# Mutating a nanobody against a Sphingobacterium phosphopantetheine-binding protein

The binder, a nanobody, covered a largely helical, hydrophobic surface and an adjoining loop on a phosphopantetheine-binding protein from Sphingobacterium sp. ML3W. All structures and binding outcomes were computed, and none was measured.

Target sequence: MPDPDEGLLGTGTEYVGARNAVESLLVLIWEEVLGRSGIGIHDNFFDLGGNSLKAMELSLLVRKKIDAKIDLRKLFLHADIESLAAEIDHALWFGKADNVKTDDENKTYISV

Starting binder: EVQLVESGGGLVQAGGSLRLSCVASGITGLSPLAAWYRQPPGNERDWVATIFGELTASADSVKGRFTVSRDNAKNTLYLQMNSLEPEDTATYYCWDGNRRIWGQGTLVTVSS

This is the structural model for those sequences.
């Protein structure tokens, strides 16, 4: 196992791996775009070699693969996988929640 | 309309193997983004593995032992579980990422 020296300053101290499928998707995409491995959900995209061209590539892959749009302004403000995954979940959930709220008043919710 | 149906769960001795299947019914089949999760008894649901096109990722706790794969002709997601340990005991759930739907789950029990 590699020493944790490079991961000590993620969210201040340590590497945290993906905790759900959306986060794992973003790890996979970030690894492909950045040409790196071992990406934690608290790592900063730009600290890992990201730039505006690579951010655009990331946005296109997410849109193409899961039909979700990333707000690039928010990526520049919160440039980590945890924050980006939360934004993707909220955008997709908000759209579906609006449809569910208007059409379905019973106990059924969209599955998680 | 898509439903996910898991199968292949059961009782197995430690060190053994199981292969879980998740068949996506309906016209459109399984999305390019799909995943397995598990919920151990009395614990929170945990992400296990993700497949995204040809790319895969697995949680650290199962890396090297579990392999996610898919067969597009059969609209089926697989989880090959090797070197099973009692800590792998859980209900395993299939997840379709683009539709954000879940299967009903299949129970895996690993005895010492």
């Amino acid at each position: 196992m590699p020493d944790p020296d490079e991961g000590l300053l993620g969210t201040g101290t340590e590497y945290v791996g993906a905790r759900n499928a959306v986060e794992s998707l973003l790890v996979l995409i970030w690894e492909e775009v950045l040409g790196r491995s071992g990406i934690g959900i608290h790592d900063n995209f730009f600290d890992l070699g990201g730039n505006s061209l690579k951010a655009m590539e990331l946005s296109l892959l997410v849109r193409k693969k899961i039909d979700a749009k990333i707000d690039l302004r928010k990526l520049f403000l919160h440039a980590d996988i945890e924050s980006l995954a939360a934004e993707i979940d909220h955008a997709l959930w908000f759209g579906k929640a609006d449809n569910v709220k208007t059409d379905d008043e019973n106990k059924t919710y969209i599955s998680v | 309309e898509v439903q996910l149906v898991e199968s292949g769960g059961g009782l197995v001795q430690a060190g053994g193997s199981l292969r879980l299947s998740c068949v996506a019914s309906g016209i459109t089949g399984l999305s390019p983004l799909a995943a397995w999760y598990r919920q151990p008894p009395g614990n929170e649901r945990d992400w296990v593995a993700t497949i995204f096109g040809e790319l895969t990722a697995s949680a650290d706790s199962v890396k090297g032992r579990f392999t996610v794969s898919r067969d597009n002709a059969k609209n089926t997601l697989y989880l090959q579980m090797n070197s099973l340990e009692p800590e792998d005991t859980a209900t395993y759930y299939c997840w379709d990422g683009n539709r954000r739907i879940w299967g009903q789950g299949t129970l895996v029990t690993v005895s010492s």

Residues are numbered sequentially along each chain, without an antibody numbering scheme. In the starting model, the binder's framework residues Tyr37 and Trp47 and its CDR3 residue Trp95 gathered around target Ala21. CDR1 and CDR2 covered target Leu25, Leu28 and their neighbors. This design was the first running best.

## 1. L33P

The L33P variant was predicted to engage the target less strongly than the running best did. In CDR1, Leu33 had rested against target Leu25 and Ile66, whereas proline reached only Leu25. The binder also shifted, and its Ala57 lost contact with target Leu28. Proline's short ring and constrained backbone probably suited this hydrophobic patch poorly, and Leu33 was retained.

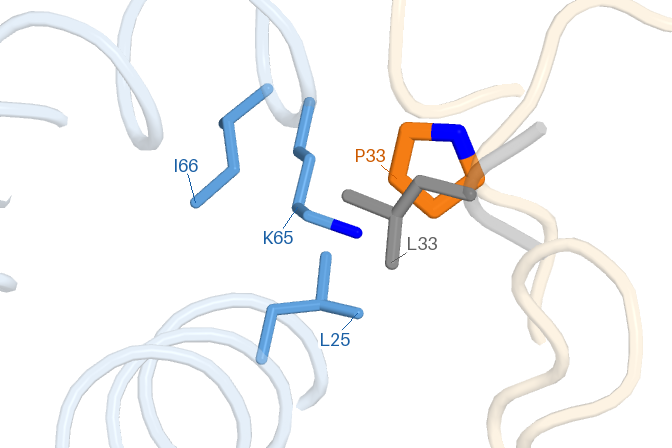
L33P near target Leu25, Lys65 and Ile66, with the old side chain in gray, the new one in orange and target residues in blue. Each close-up shows one of several predicted models, with close polar atoms joined by dashes; a bond that most other predictions lack is treated as absent in the text.

## 2. L33Y and R100P

Together, L33Y and R100P had little effect on predicted engagement relative to the running best. In a shifted pose, Tyr33 kept the contacts with target Leu25 and Ile66, added Ala21, and hydrogen-bonded to the backbone of Ala21 and Val22. In CDR3, Pro100 lost the marginal contact that arginine had made with target Leu92. An aromatic ring evidently could fit at position 33, but the two effects could not be separated, and neither mutation was kept.

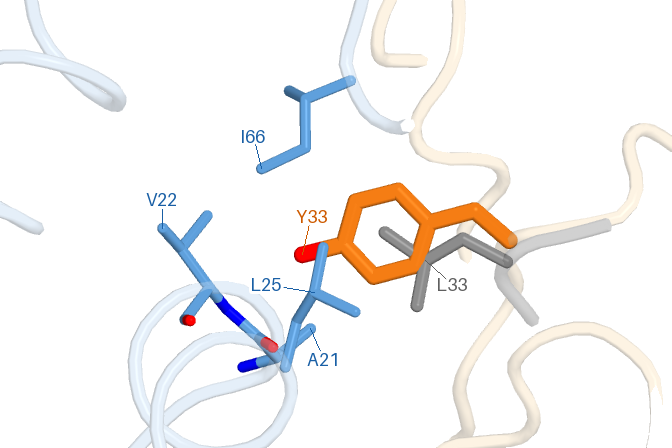
L33Y beside target Ala21, Val22, Leu25 and Ile66.

## 3. L33F and T50I

Under L33F and T50I, the predicted interface became far weaker, and the binder could not be placed reliably. Isoleucine removed the hydroxyl through which Thr50, in CDR2, had hydrogen-bonded to target Ser24, while phenylalanine added bulk beside target Leu25 and Ile66. This trial alone could not assign the loss to either mutation, and both were dropped.

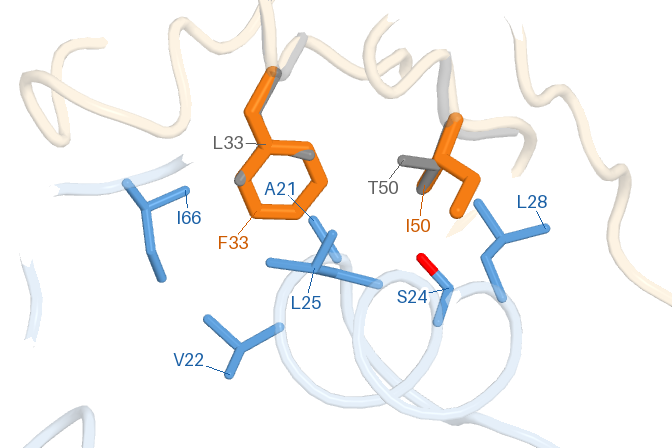
L33F and T50I, laid onto the earlier design's pose, near target Ala21, Ser24, Leu25 and Ile66.

## 4. T50H

When edited by T50H alone, the binder was predicted to bind far less strongly, again without a dependable pose. Histidine can form hydrogen bonds, but its ring was probably too large to take threonine's place against target Ser24. Polarity alone thus seemed insufficient, and Thr50 stayed.

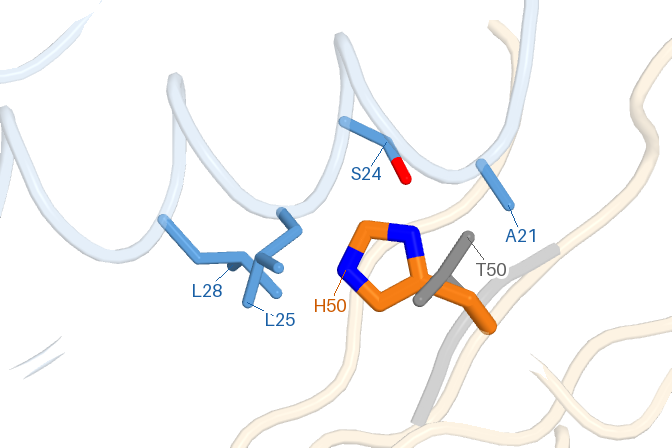
T50H, laid onto the earlier design's pose, near target Ala21, Ser24, Leu25 and Leu28.

## 5. A57L and R100Q

For the variant with A57L and R100Q, predicted affinity improved. In CDR2, Ala57 had touched only target Leu28, whereas the longer leucine also reached Ser24 and Val27. Gln100 settled against target Leu92 and Lys96, hydrogen-bonding to the latter through backbone, and the pose shifted. Wider hydrophobic coverage and the removal of a positive charge near a lysine were both plausible causes, though neither was isolated. The pair entered the running best.

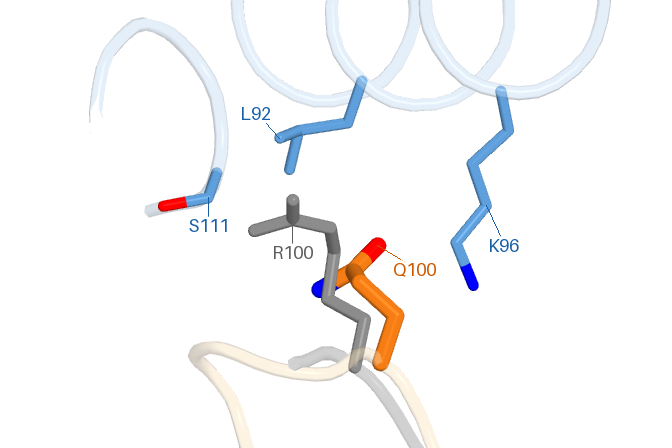
R100Q with target Leu92, Lys96 and Ser111.

## 6. L33E and F52K

Against the new running best, the computed outcome for L33E and F52K was a large loss, with no trustworthy pose. Leu33 had contacted target Leu25, and Phe52, in CDR2, had lain against Leu25, Ile29, Lys65 and Ile66. Burying charges on this mostly nonpolar surface was probably costly, and Lys52 may also have been repelled by target Lys65. Both mutations were discarded.

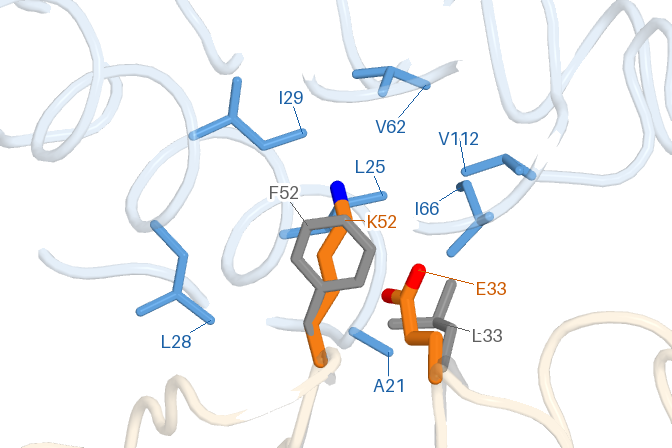
F52K and L33E, laid onto the earlier design's pose, near target Leu25, Leu28, Ile29 and Ile66.

## 7. T50V and F52Y

The variant with T50V and F52Y was predicted to engage the target far less strongly than the running best did, and its placement was uncertain. Valine matches threonine in shape but cannot hydrogen-bond to target Ser24, while tyrosine added a hydroxyl to a ring that had lain against target Leu25 and Ile29. Either could have been responsible, although every replacement of Thr50 had now coincided with an unreliable pose. Neither was kept.

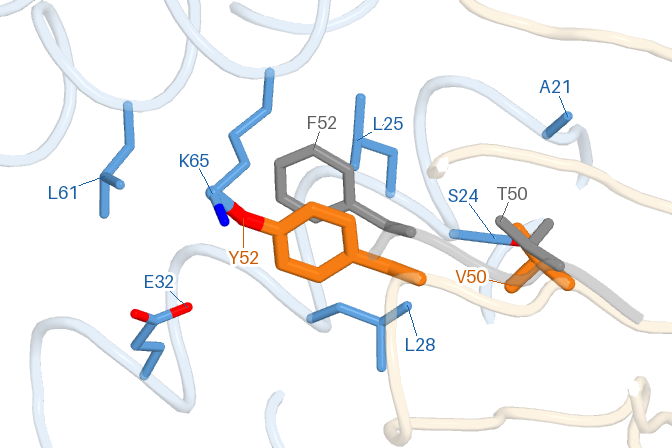
F52Y and T50V near target Ser24, Leu25, Leu28 and Lys65.

## 8. F52L

F52L improved predicted engagement relative to the running best. Leucine kept phenylalanine's contacts with target Leu25, Ile29 and Lys65 but gave up Ile66, whose backbone gained a hydrogen bond with binder Asn98. The smaller, still nonpolar side chain may have let the surfaces fit together more closely. F52L was carried forward.

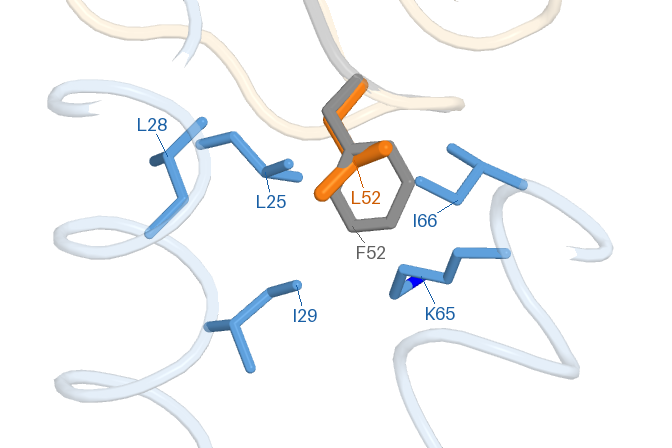
F52L among target Leu25, Leu28, Ile29, Lys65 and Ile66.

## 9. L33F

Under L33F alone, the predicted interface became stronger. Leucine had touched only target Leu25, whereas phenylalanine spanned Ala21 as well, probably burying more nonpolar surface. This pointed to T50I as the likelier cause of the loss in trial 3, although the binder had since changed at other positions. Phe33 joined the running best.

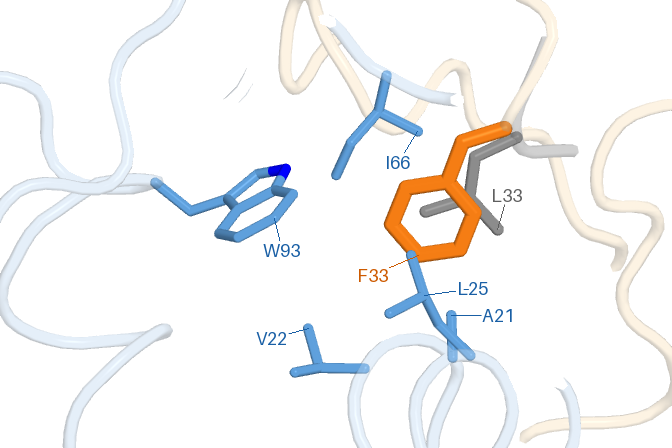
L33F near target Ala21, Val22, Leu25, Ile66 and Trp93.

## 10. E54D

With E54D, the binder was expected to bind about as strongly as the running best. In CDR2, Glu54 had made no consistent target contact, whereas aspartate formed a salt bridge with target Lys65. Competition from water may have left this ion pair worth little, and Glu54 was retained.

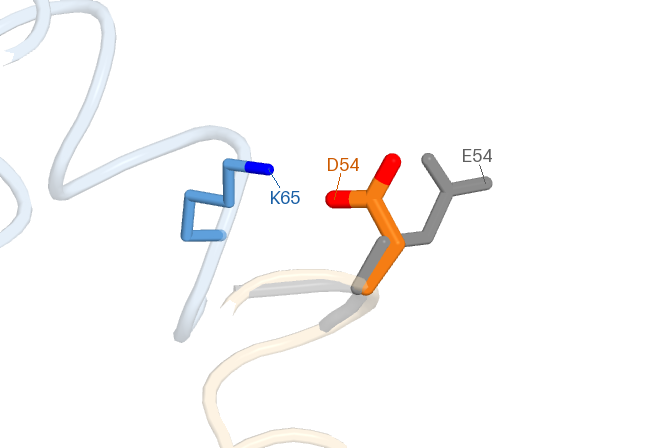
E54D and target Lys65.

## 11. L55Y

For the L55Y variant, predicted affinity declined. Both leucine and tyrosine at this CDR2 position lay against target Leu28, so the contacts did not explain the loss. The rigid ring may simply have fitted less well, and it was not adopted.

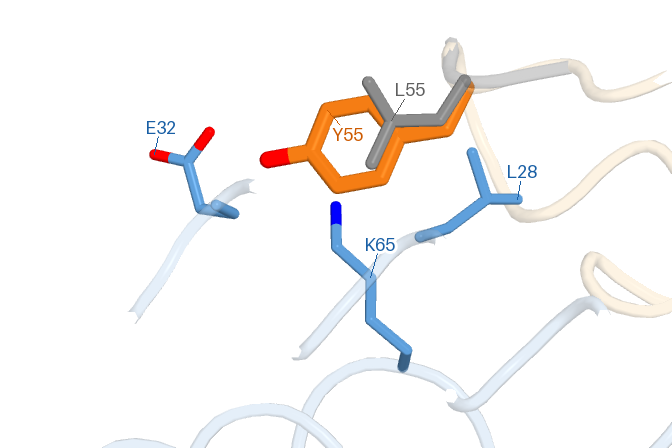
L55Y near target Leu28, Glu32 and Lys65.

## 12. L55R

The computed outcome for L55R, compared with the running best, was essentially a wash. Arginine preserved the contact with target Leu28, presumably through its flexible aliphatic stem, and added a salt bridge to target Glu31. Binder Asn98 also gained a hydrogen bond to the backbone of target Lys65. These polar additions brought no clear benefit, so Leu55 stayed.

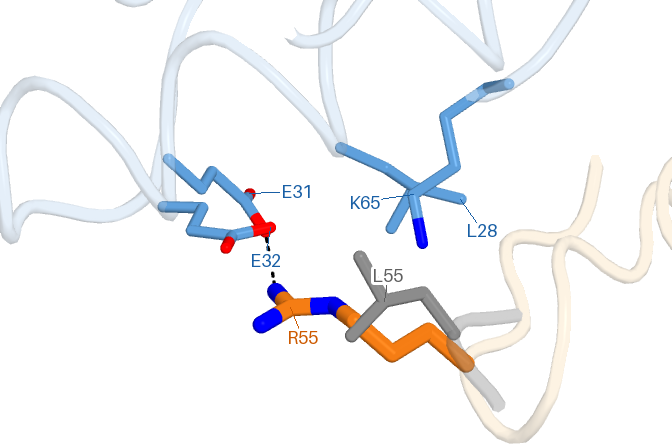
L55R near target Leu28, Glu31, Glu32 and Lys65.

## 13. T28G

The T28G variant was predicted to engage the target about as strongly as the running best did. Neither threonine nor glycine at this CDR1 position made a lasting target contact, which probably explained the tolerance. The mutation was not kept.

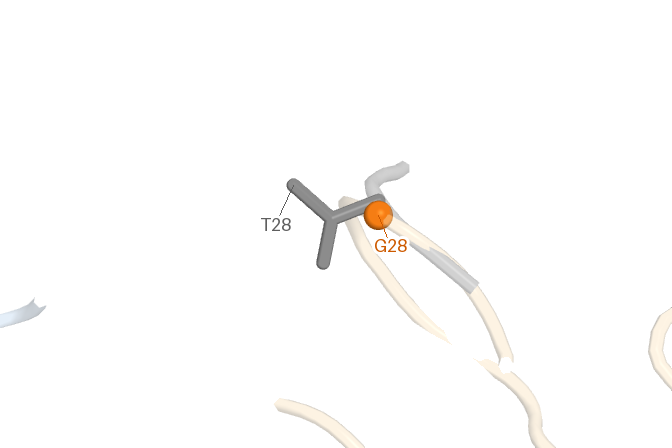
T28G, with no target residue near enough to be drawn.

## 14. T56A

T56A left predicted engagement comparable to that of the running best. In CDR2, threonine and alanine each only grazed target Leu28, suggesting that this hydroxyl contributed little. Thr56 remained.

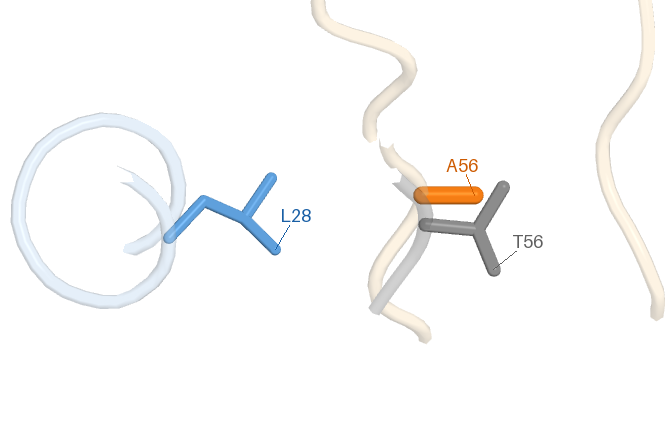
T56A beside target Leu28.

## 15. Q100L

Under Q100L, the predicted interface became neither clearly stronger nor weaker. In the running best, Gln100 only brushed target Leu92 and Trp93, whereas leucine sat more firmly against Leu92 and Lys96. Binder Asn98 again gained a hydrogen bond to the backbone of target Lys65. Extra packing here appeared to matter little, and Gln100 was retained.

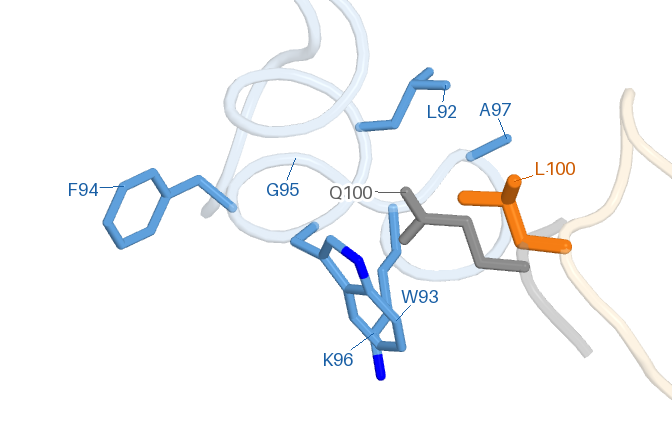
Q100L near target Leu92, Trp93 and Lys96.

## 16. P32G and G97S

When edited by P32G and G97S, the binder was predicted to bind less strongly. In CDR1, Gly32 lost proline's faint contact with target Lys65, while position 97, in CDR3, had no stable contact before or after. Binder Tyr37 gained contact with target Asn20, but binder Trp47 lost its contact with target Ala21. Because proline restrains a backbone and glycine frees it, either mutation could have altered a loop's shape. Both were dropped.

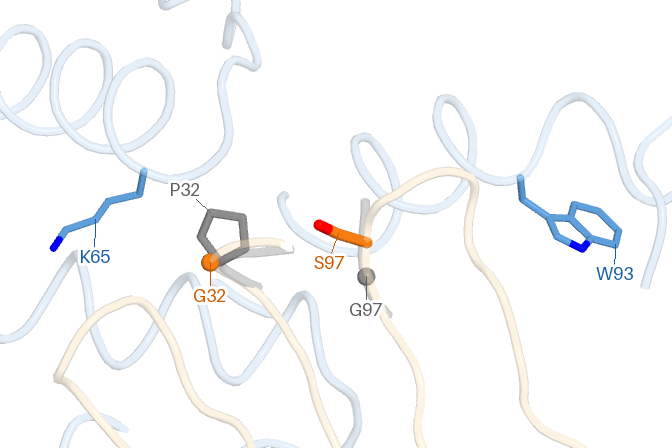
P32G and G97S with target Lys65 and Trp93.

## The final design

The best design overall came from trial 9 and carried L33F, F52L, A57L and R100Q. It was predicted to bind far better than the starting design, and its interface was modelled with confidence.

Final binder: EVQLVESGGGLVQAGGSLRLSCVASGITGLSPFAAWYRQPPGNERDWVATILGELTLSADSVKGRFTVSRDNAKNTLYLQMNSLEPEDTATYYCWDGNRQIWGQGTLVTVSS

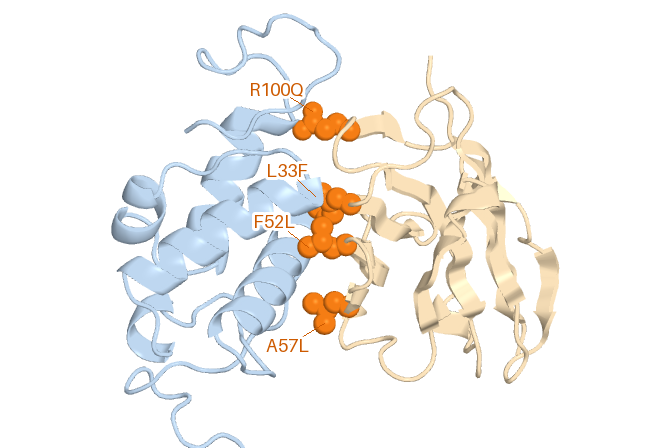
The final complex, with the target in pale blue, the binder in pale orange and the side chains that differ from the start as orange spheres.

## What the predictions favor

The predictions favored well-fitted nonpolar side chains along the target helix from Ala21 to Ile29. Binder Phe33 covered target Ala21 and Leu25, and binder Leu52 outperformed phenylalanine against target Leu25, Leu28, Ile29 and Lys65. Binder Leu55 and Leu57 flanked target Leu28, with Leu57 extending to Ser24 and Val27, although its benefit was never separated from that of R100Q.

The favored polar contact was the hydrogen bond from binder Thr50 to target Ser24, which appeared to need a small, hydroxyl-bearing side chain. The binder's aromatic residues Tyr37, Trp47 and Trp95 enclosed target Ala21, with Tyr37 hydrogen-bonding to its backbone and Trp47 also covering Ala18 to Asn20 and Ser24. These aromatics were never mutated, so their importance was inferred from contacts alone.

The predictions argued against replacing binder Thr50, against proline at 33 or tyrosine at 55, and against the pairs L33E with F52K and P32G with G97S. Salt bridges from positions 54 and 55, trimming at 28 and 56, and extra packing at 100 offered no clear predicted gain.